# Side-chain swaps in a nanobody against a Deinococcus tetratricopeptide repeat protein

Target sequence: MKPSLSAAADALHTAEQAWAAGKPQRARPQLEQALDLLTRLRPSQDRDALLARTHLGLHQLSEQAGQQGRSERHLRWGVSYARTAGDGAVRTYAQEMWNRWQSHSRQ

Starting nanobody sequence: EVQLVESGGGLVQTGDSLRLSCAASGSTSGISDWAWFRQAPGKQRELVARVDSASNAYYADFAKVRFTISRDTAKQTVYLQMSSLRPEDTAVYYCAVLKGASDYWGQGTQVTVSS

The two are predicted to dock like this:
Amino acid sequence: MKPSLSAAADALHTAEQAWAAGKPQRARPQLEQALDLLTRLRPSQDRDALLARTHLGLHQLSEQAGQQGRSERHLRWGVSYARTAGDGAVRTYAQEMWNRWQSHSRQ
Amino acid sequence: EVQLVESGGGLVQTGDSLRLSCAASGSTSGISDWAWFRQAPGKQRELVARVDSASNAYYADFAKVRFTISRDTAKQTVYLQMSSLRPEDTAVYYCAVLKGASDYWGQGTQVTVSS
Repeated sequence: MKPSLSAAADALHTAEQAWAAGKPQRARPQLEQALDLLTRLRPSQDRDALLARTHLGLHQLSEQAGQQGRSERHLRWGVSYARTAGDGAVRTYAQEMWNRWQSHSRQ
Repeated sequence: EVQLVESGGGLVQTGDSLRLSCAASGSTSGISDWAWFRQAPGKQRELVARVDSASNAYYADFAKVRFTISRDTAKQTVYLQMSSLRPEDTAVYYCAVLKGASDYWGQGTQVTVSS
């Protein structure tokens, strides 16, 4: 598939629909496809917004699957891209994910 | 698979400069983003700087004035030039890269800034 912002956004949207339907096994390949497409694009604020959302989705999937190392790494990349996305909503969402991750660290 | 090796850390005094290096080896084609993160004792790992494939750099607020990220594409190496170092810059500095759906991290290099 030729990489484009619209192709990556479509994959991300499909993943978000699968997640909302309670089907994380269907969401993961779409998030991974979105990530691969996005990393092949010219940098832009729009790309970074989608990268942030994609990484945060992979963080949630990895956390649900008990994959602590992957979960933490995706969160770190997601927060980083959220800061360069130029989108306050994406930044707020990244902060919420970070705060929730921290609260799950109870004994 | 990508291997990353950081170097250039050490003990320095307040006001000193230091250049960190990160050499990438293995399957390095397709790396899209290069980053430095740091982790101070008792704190969470945080972004210092990131550079993309178009050579656009982004810096954390604390790093904007004093630190510079750069790449040498011929050597597959990313650098962090740090100047006017302060005790609060004391941390382990990690190199990281993003390649497709995968990320790779180095083992870190210690930077200690004494007063």

The target was a Deinococcus tetratricopeptide repeat protein, or possibly one domain of it. The starting nanobody covered a mostly helical site, where target Trp77 and Tyr81 lay among polar residues, including target Arg47, Arg73, Arg76 and Arg83. All structures and binding outcomes here were computed, not measured.

Each variant was compared with its parent, the best design up to that point. Numbering runs sequentially along each chain and follows no antibody scheme. Residues belong to the nanobody unless marked as the target's.

## Tyrosine in place of Ser32, glutamate of Arg50, threonine of Val97 and valine of Ala101

Arg50 in CDR2 hydrogen-bonded to target Ser80 and Thr84 and lay against target Tyr81. Ser32 in CDR1 touched target Thr39, while in CDR3 Val97 grazed target Trp77 and Ala101 met target Leu35. The variant was predicted to bind far worse, with no reliable placement on the target. Losing the arginine's hydrogen bonds may have contributed, although no swap was isolated.

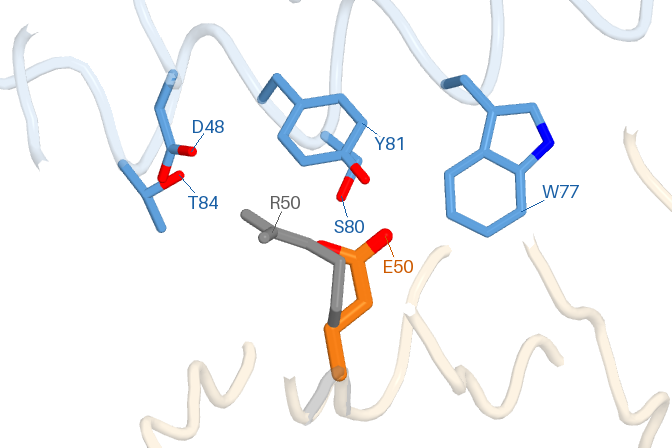
Glutamate (orange) in place of Arg50 (gray), overlaid on the parent's pose near target Ser80, Tyr81 and Thr84 (blue). The close-ups each come from a single predicted structure, whose polar contacts are dashed; a bond that most other predictions lack is treated as absent in the text.

## Isoleucine in place of Ala35

Ala35 in CDR1 rested against target Trp77. The swap underperformed in silico. Isoleucine still reached the tryptophan, but Ala96 no longer did, and framework Arg45 moved away from target Arg76. These changes did not clearly explain the decline.

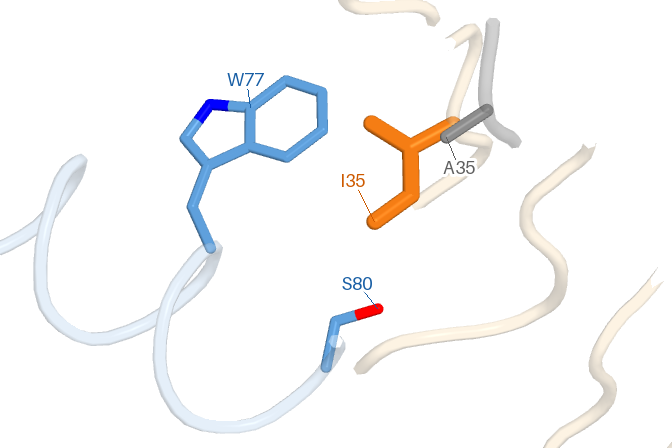
Isoleucine in place of Ala35, with target Trp77 and Ser80.

## Serine in place of Ala101

The methyl group of Ala101 touched target Leu35. This variant was predicted to bind better and became the parent. Serine kept that contact and added target Glu32, suggesting that a small polar group suited this acidic edge of the site.

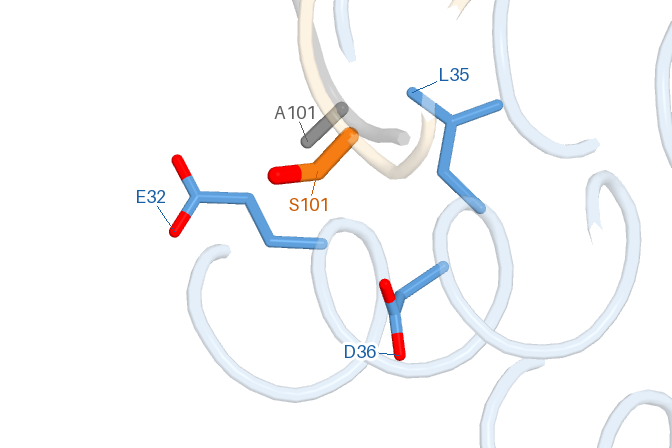
Serine in place of Ala101, with target Glu32, Leu35 and Asp36.

## Leucine in place of Ile31, aspartate of both Ala54 and Leu98, and tyrosine of Lys99

Ile31 in CDR1 had no lasting contact, and Ala54 in CDR2 touched target Pro43. In CDR3, Leu98 lay against target Thr39, Trp77 and Tyr81, while Lys99 brushed the threonine. The variant outperformed its parent in silico, and all four swaps were carried forward.

Leu31 reached target Arg40 and Leu41, Asp54 formed a salt bridge with target Arg42, and Asp98 hydrogen-bonded to target His55 and Tyr81. Tyr99 remained peripheral. Together, the new interactions apparently outweighed the losses, which included the hydrogen bond from Asp33 to target Tyr81.

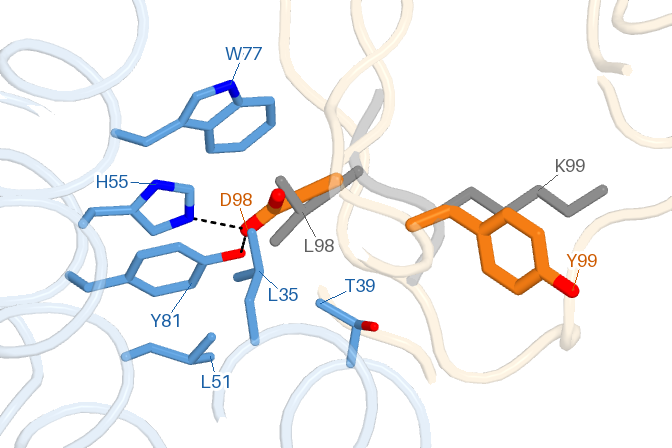
Aspartate in place of Leu98 and tyrosine in place of Lys99, with target Thr39, His55, Trp77 and Tyr81.

## Tyrosine in place of Arg50, methionine of Asp52, serine of Asp98 and leucine of Tyr99

Arg50 hydrogen-bonded to target Ser80 and Thr84, and Asp98 to target His55 and Tyr81. Asp52 in CDR2 touched target Pro43, and Tyr99 grazed target Thr39. Predicted binding was far worse, and the complex could not be modelled with confidence. Disturbing both sets of hydrogen bonds at once was a plausible cause.

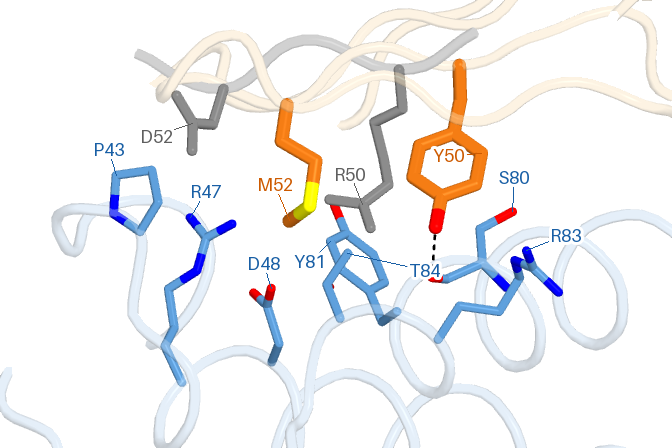
Tyrosine in place of Arg50 and methionine in place of Asp52, with target Pro43, Ser80 and Thr84.

## Lysine in place of Ser32, tyrosine of Asp52, and glycine of both Tyr58 and Ser101

Tyr58 in CDR2 covered target Arg83 and Thr84. Ser32 skimmed target Thr39, Asp52 met target Pro43, and Ser101 met target Glu32. The variant greatly underperformed in silico. Tyr52 hydrogen-bonded to target Asp48 and the Gly101 backbone to target Arg73, but the nanobody shifted, Gly58 made almost no contact and Leu31 lost its packing. The new bonds probably could not offset those losses.

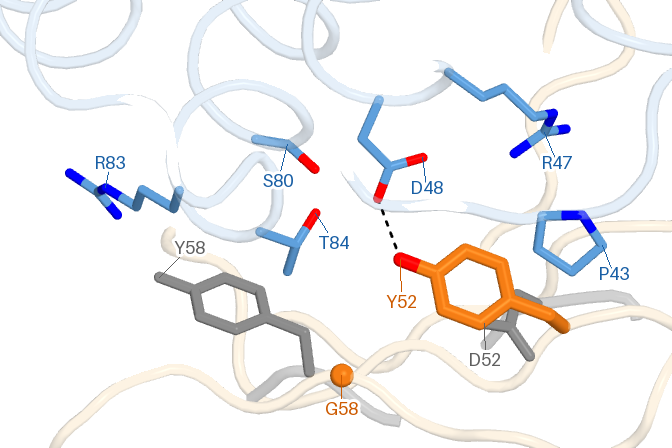
Tyrosine in place of Asp52 and glycine in place of Tyr58, with target Pro43, Asp48, Arg83 and Thr84.

## Arginine in place of Asp33, phenylalanine of Ala96 and histidine of Gly100

Asp33 in CDR1 formed a salt bridge with target Arg47. In CDR3, Ala96 touched target Trp77 and the Gly100 backbone hydrogen-bonded to target Thr39. This combination was predicted to bind far worse and yielded no dependable structure. Arg33 may have repelled the target arginine, and the new rings may have crowded the interface.

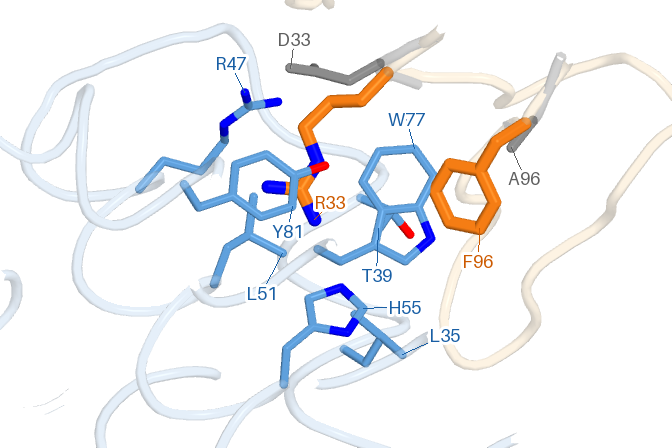
Arginine in place of Asp33 and phenylalanine in place of Ala96, overlaid on the parent's pose near target Arg47 and Trp77.

## Tyrosine in place of Asp33, leucine of Ser53, serine of Tyr99 and lysine of Ser101

Asp33 paired with target Arg47, and Ser101 touched target Glu32. Ser53 in CDR2 only brushed target Pro43, as Tyr99 did target Thr39. In silico, the variant underperformed by a wide margin. Its placement was uncertain, so removal of the salt bridge was only a suspected cause.

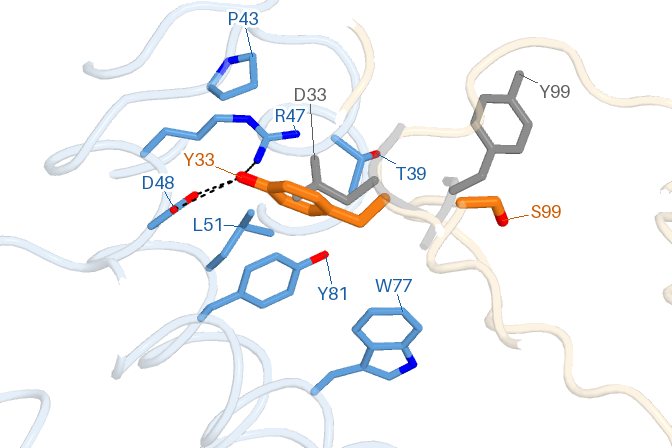
Tyrosine in place of Asp33 and serine in place of Tyr99, with target Thr39, Arg47 and Tyr81.

## Tyrosine in place of Leu31, threonine of Asp54 and serine of Asp98

Leu31 lay against target Arg40 and Leu41, Asp54 paired with target Arg42, and Asp98 hydrogen-bonded to target His55 and Tyr81. The prediction was for far worse binding. Tyr31 extended its packing to target Arg42, but Thr54 and Ser98 lost the aspartates' polar interactions. Extra packing seemed a poor substitute for them.

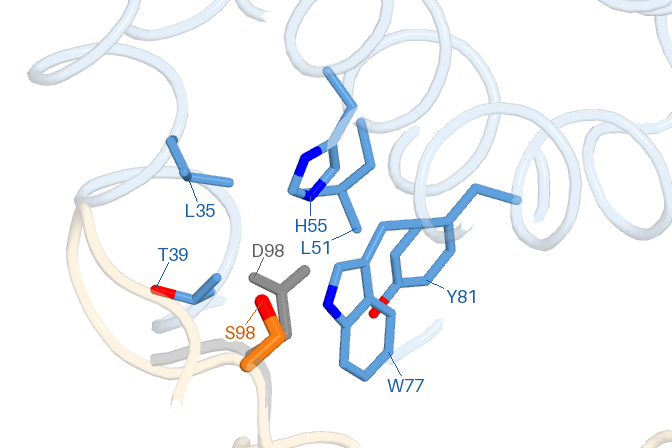
Serine in place of Asp98, with target His55, Trp77 and Tyr81.

## Asparagine in place of Arg50

Despite sitting near the like charge of target Arg47, Arg50 lay along target Trp77 and Tyr81 and hydrogen-bonded to target Ser80 and Thr84. This swap alone was predicted to make binding far worse, and no credible binding mode emerged. Asparagine can form hydrogen bonds but was probably too small to supply the packing as well.

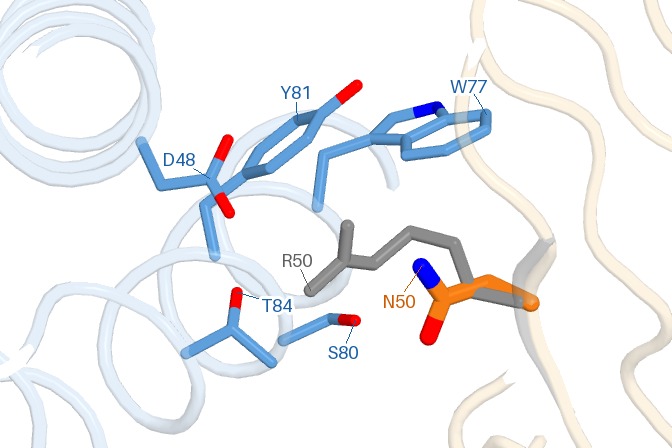
Asparagine in place of Arg50, overlaid on the parent's pose near target Trp77, Ser80, Tyr81 and Thr84.

## Asparagine in place of Asp33, glutamate of Tyr58, tyrosine of Gly100 and leucine of Asp103

Asp103 in CDR3 formed a salt bridge with target Arg73 and a hydrogen bond with target Trp77. Asp33 paired with target Arg47, Tyr58 covered target Arg83 and Thr84, and Gly100 bonded to target Thr39. The variant underperformed severely in silico and could not be placed reliably. Neutralizing two partners of target arginines likely contributed.

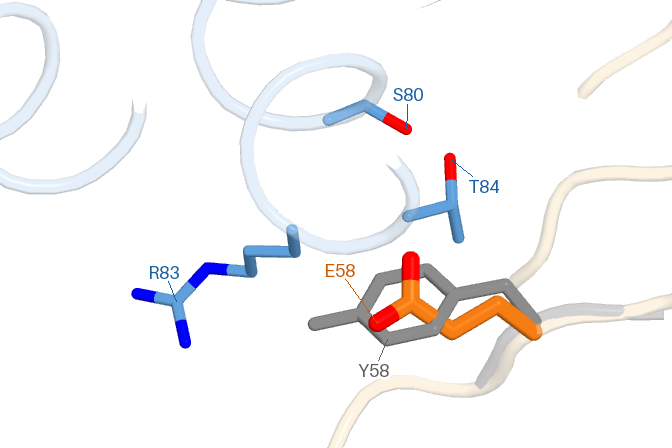
Glutamate in place of Tyr58, overlaid on the parent's pose near target Ser80, Arg83 and Thr84.

## Methionine in place of Ser32, serine of Asp52, and arginine of both Ser53 and Ser101

Asp52 and, marginally, Ser53 touched target Pro43, while Ser32 grazed target Thr39 and Ser101 met target Glu32. The variant was predicted to bind worse. Arg101 reached target Glu32 and Asp36 without forming a salt bridge, and the other swaps added little. Arg50 lost its packing against target Trp77, as did Asp98 against target Tyr81. Added positive charge may also have suited this arginine-rich site poorly.

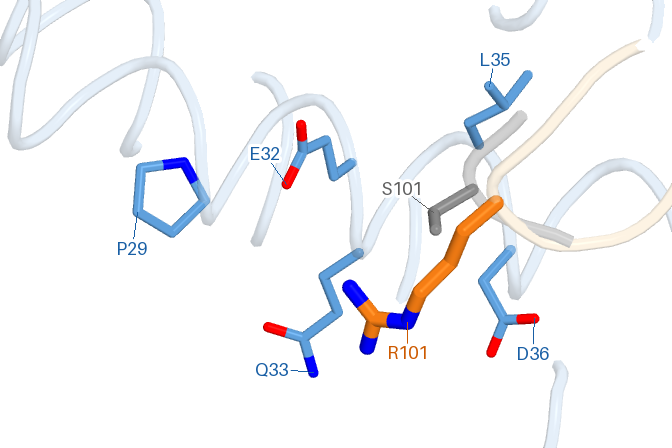
Arginine in place of Ser101, with target Glu32, Leu35 and Asp36.

## Leucine in place of both Arg50 and Ala96, arginine of Tyr58 and glycine of Asp103

Arg50 and Tyr58 engaged the target helix around its Thr84, Ala96 touched target Trp77, and Asp103 paired with target Arg73. Predicted binding fell far below the parent's. Arg58 gained a salt bridge to target Asp48, though it also approached target Arg47, and Leu96 reached target Arg73. Leu50 made no hydrogen bonds and Gly103 no salt bridge, losses that probably dominated.

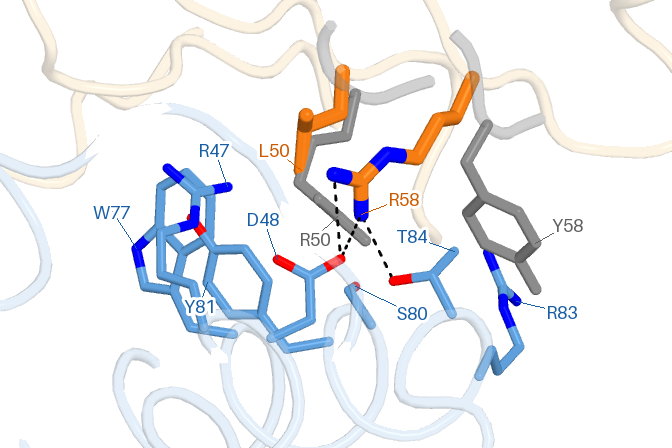
Leucine in place of Arg50 and arginine in place of Tyr58, with target Arg47, Asp48, Trp77 and Thr84.

## Asparagine in place of Asp98

Asp98 sat against target Trp77 and Tyr81 and hydrogen-bonded to target His55 and Tyr81. Its neutral counterpart underperformed in silico. Asn98 kept the bond to the tyrosine but not to the histidine, and Leu31 lost its packing. Because the two side chains are similar in size, the carboxylate itself appeared to matter.

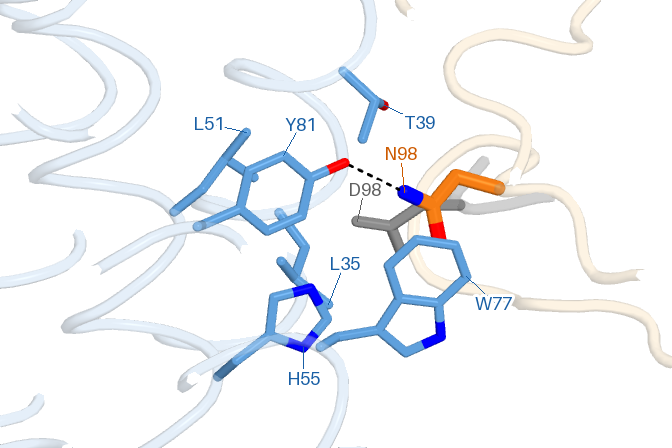
Asparagine in place of Asp98, with target His55, Trp77 and Tyr81.

## Phenylalanine in place of Ala35, glutamine of both Asp52 and Asp98, and tryptophan of Tyr58

Ala35 touched target Trp77, Asp52 met target Pro43, and Tyr58 covered target Arg83 and Thr84. Asp98 bonded to target His55 and Tyr81. The variant was predicted to bind far worse. Both new rings broadened their contacts, but Gln98 made neither hydrogen bond, Leu31 lost its packing and Arg50 left target Trp77. Again, bulk seemingly failed to replace specific polar contacts.

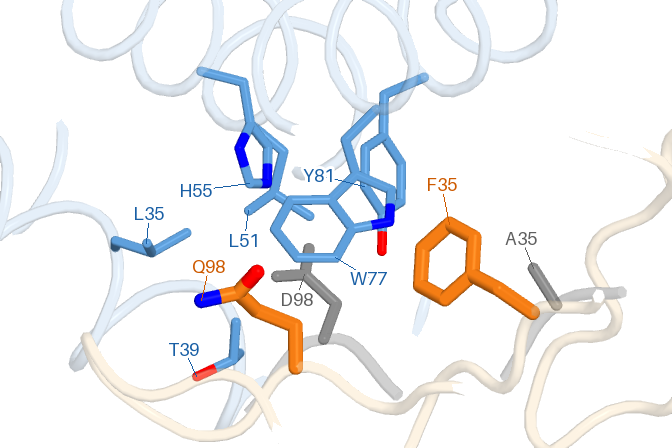
Glutamine in place of Asp98 and phenylalanine in place of Ala35, with target His55, Trp77 and Tyr81.

## Proline in place of Arg50, asparagine of Asp54 and tyrosine of Asp103

Arg50 bonded to target Ser80 and Thr84, while Asp54 and Asp103 paired with target Arg42 and Arg73, respectively. These swaps underperformed heavily in silico, leaving no trustworthy model of the complex. Losing the charged groups was a likely cause, and proline may also have distorted the backbone.

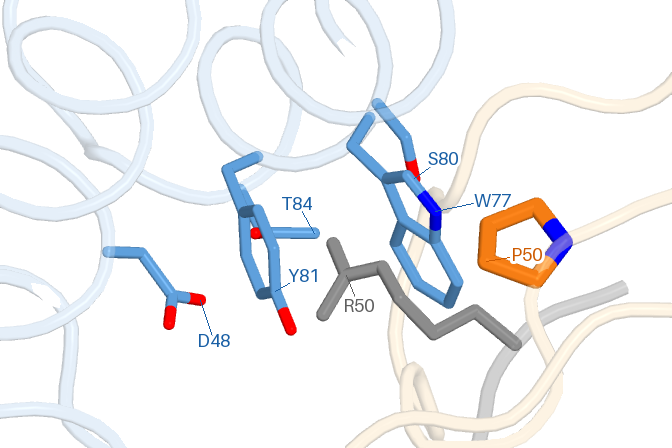
Proline in place of Arg50, with target Trp77, Ser80, Tyr81 and Thr84.

## Histidine in place of Arg50

Arg50 combined packing against target Trp77 and Tyr81 with hydrogen bonds to target Ser80 and Thr84. Predicted binding was essentially unchanged, and the parent was retained. Histidine kept both aromatic contacts and a hydrogen bond to target Ser80. That combination apparently sufficed without the bond to target Thr84.

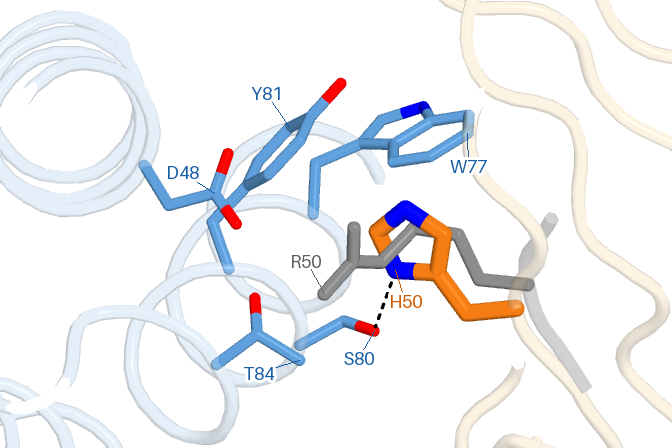
Histidine in place of Arg50, with target Trp77, Ser80, Tyr81 and Thr84.

## Valine in place of Leu31, methionine of Ala35, tryptophan of Tyr58 and histidine of Tyr99

Leu31 touched target Arg40 and Leu41, Ala35 met target Trp77, Tyr58 covered target Arg83 and Thr84, and Tyr99 skimmed target Thr39. The variant roughly matched its parent in silico and was not carried forward. Val31 lost contact, whereas the other new residues kept their predecessors' partners. Gains elsewhere, including a salt bridge from Arg45 to target Glu72, may have balanced the losses.

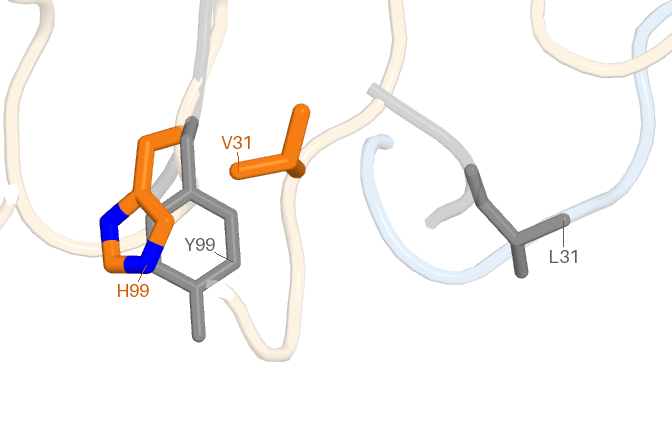
Valine in place of Leu31 and histidine in place of Tyr99, with the parent overlaid on the variant's pose and no target residue near enough to draw.

## Valine in place of Thr28, serine of Gly30 and isoleucine of Ala35

Of these CDR1 residues, only Ala35 had a lasting contact, with target Trp77. The variant was predicted to bind better, and all three swaps were kept. Val28 and Ser30 made no steady contact, Ile35 met the tryptophan while Ala96 again left it, and Arg45 formed a salt bridge with target Glu72. Since Ile35 alone had underperformed in the starting design, either its effect depended on the surrounding sequence or the other two swaps supplied the gain. The contacts did not settle which.

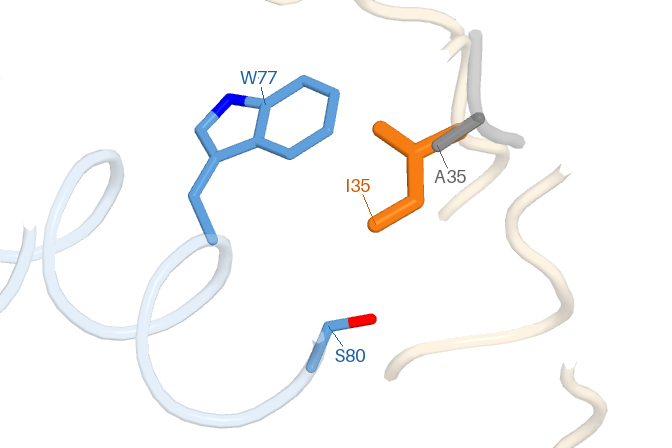
Isoleucine in place of Ala35, with target Trp77 and Ser80.

## The accumulated swaps and what the predictions favored

The best design carried Val28, Ser30, Leu31, Ile35, Asp54, Asp98, Tyr99 and Ser101. It was predicted to bind far better than the starting nanobody, and its interface was modelled with confidence.

Final sequence: EVQLVESGGGLVQTGDSLRLSCAASGSVSSLSDWIWFRQAPGKQRELVARVDSDSNAYYADFAKVRFTISRDTAKQTVYLQMSSLRPEDTAVYYCAVDYGSSDYWGQGTQVTVSS

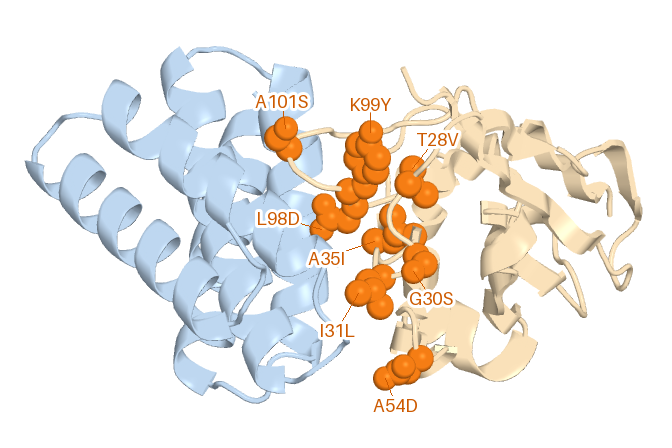
The final complex, with the target in pale blue, the nanobody in pale orange and side chains that differ from the start as orange spheres.

The predictions favored a binder that covered target Trp77 and Tyr81 while hydrogen-bonding around them. Single swaps gave the clearest evidence: aspartate was preferred to asparagine at position 98, arginine or histidine to asparagine at 50, and serine to alanine at 101. Grouped swaps suggested keeping aspartates at 33, 54 and 103, opposite target Arg47, Arg42 and Arg73, and an aromatic ring at 58, over target Arg83 and Thr84. Hydrophobic residues at 31 and 35 completed the packing, though their best size remained unresolved.

The predictions disfavored combinations that removed those carboxylates, gave up hydrogen bonding at position 50 or added positive charge against this arginine-rich surface. Larger side chains often touched more of the target, but they did not rescue predicted binding once those polar interactions were gone.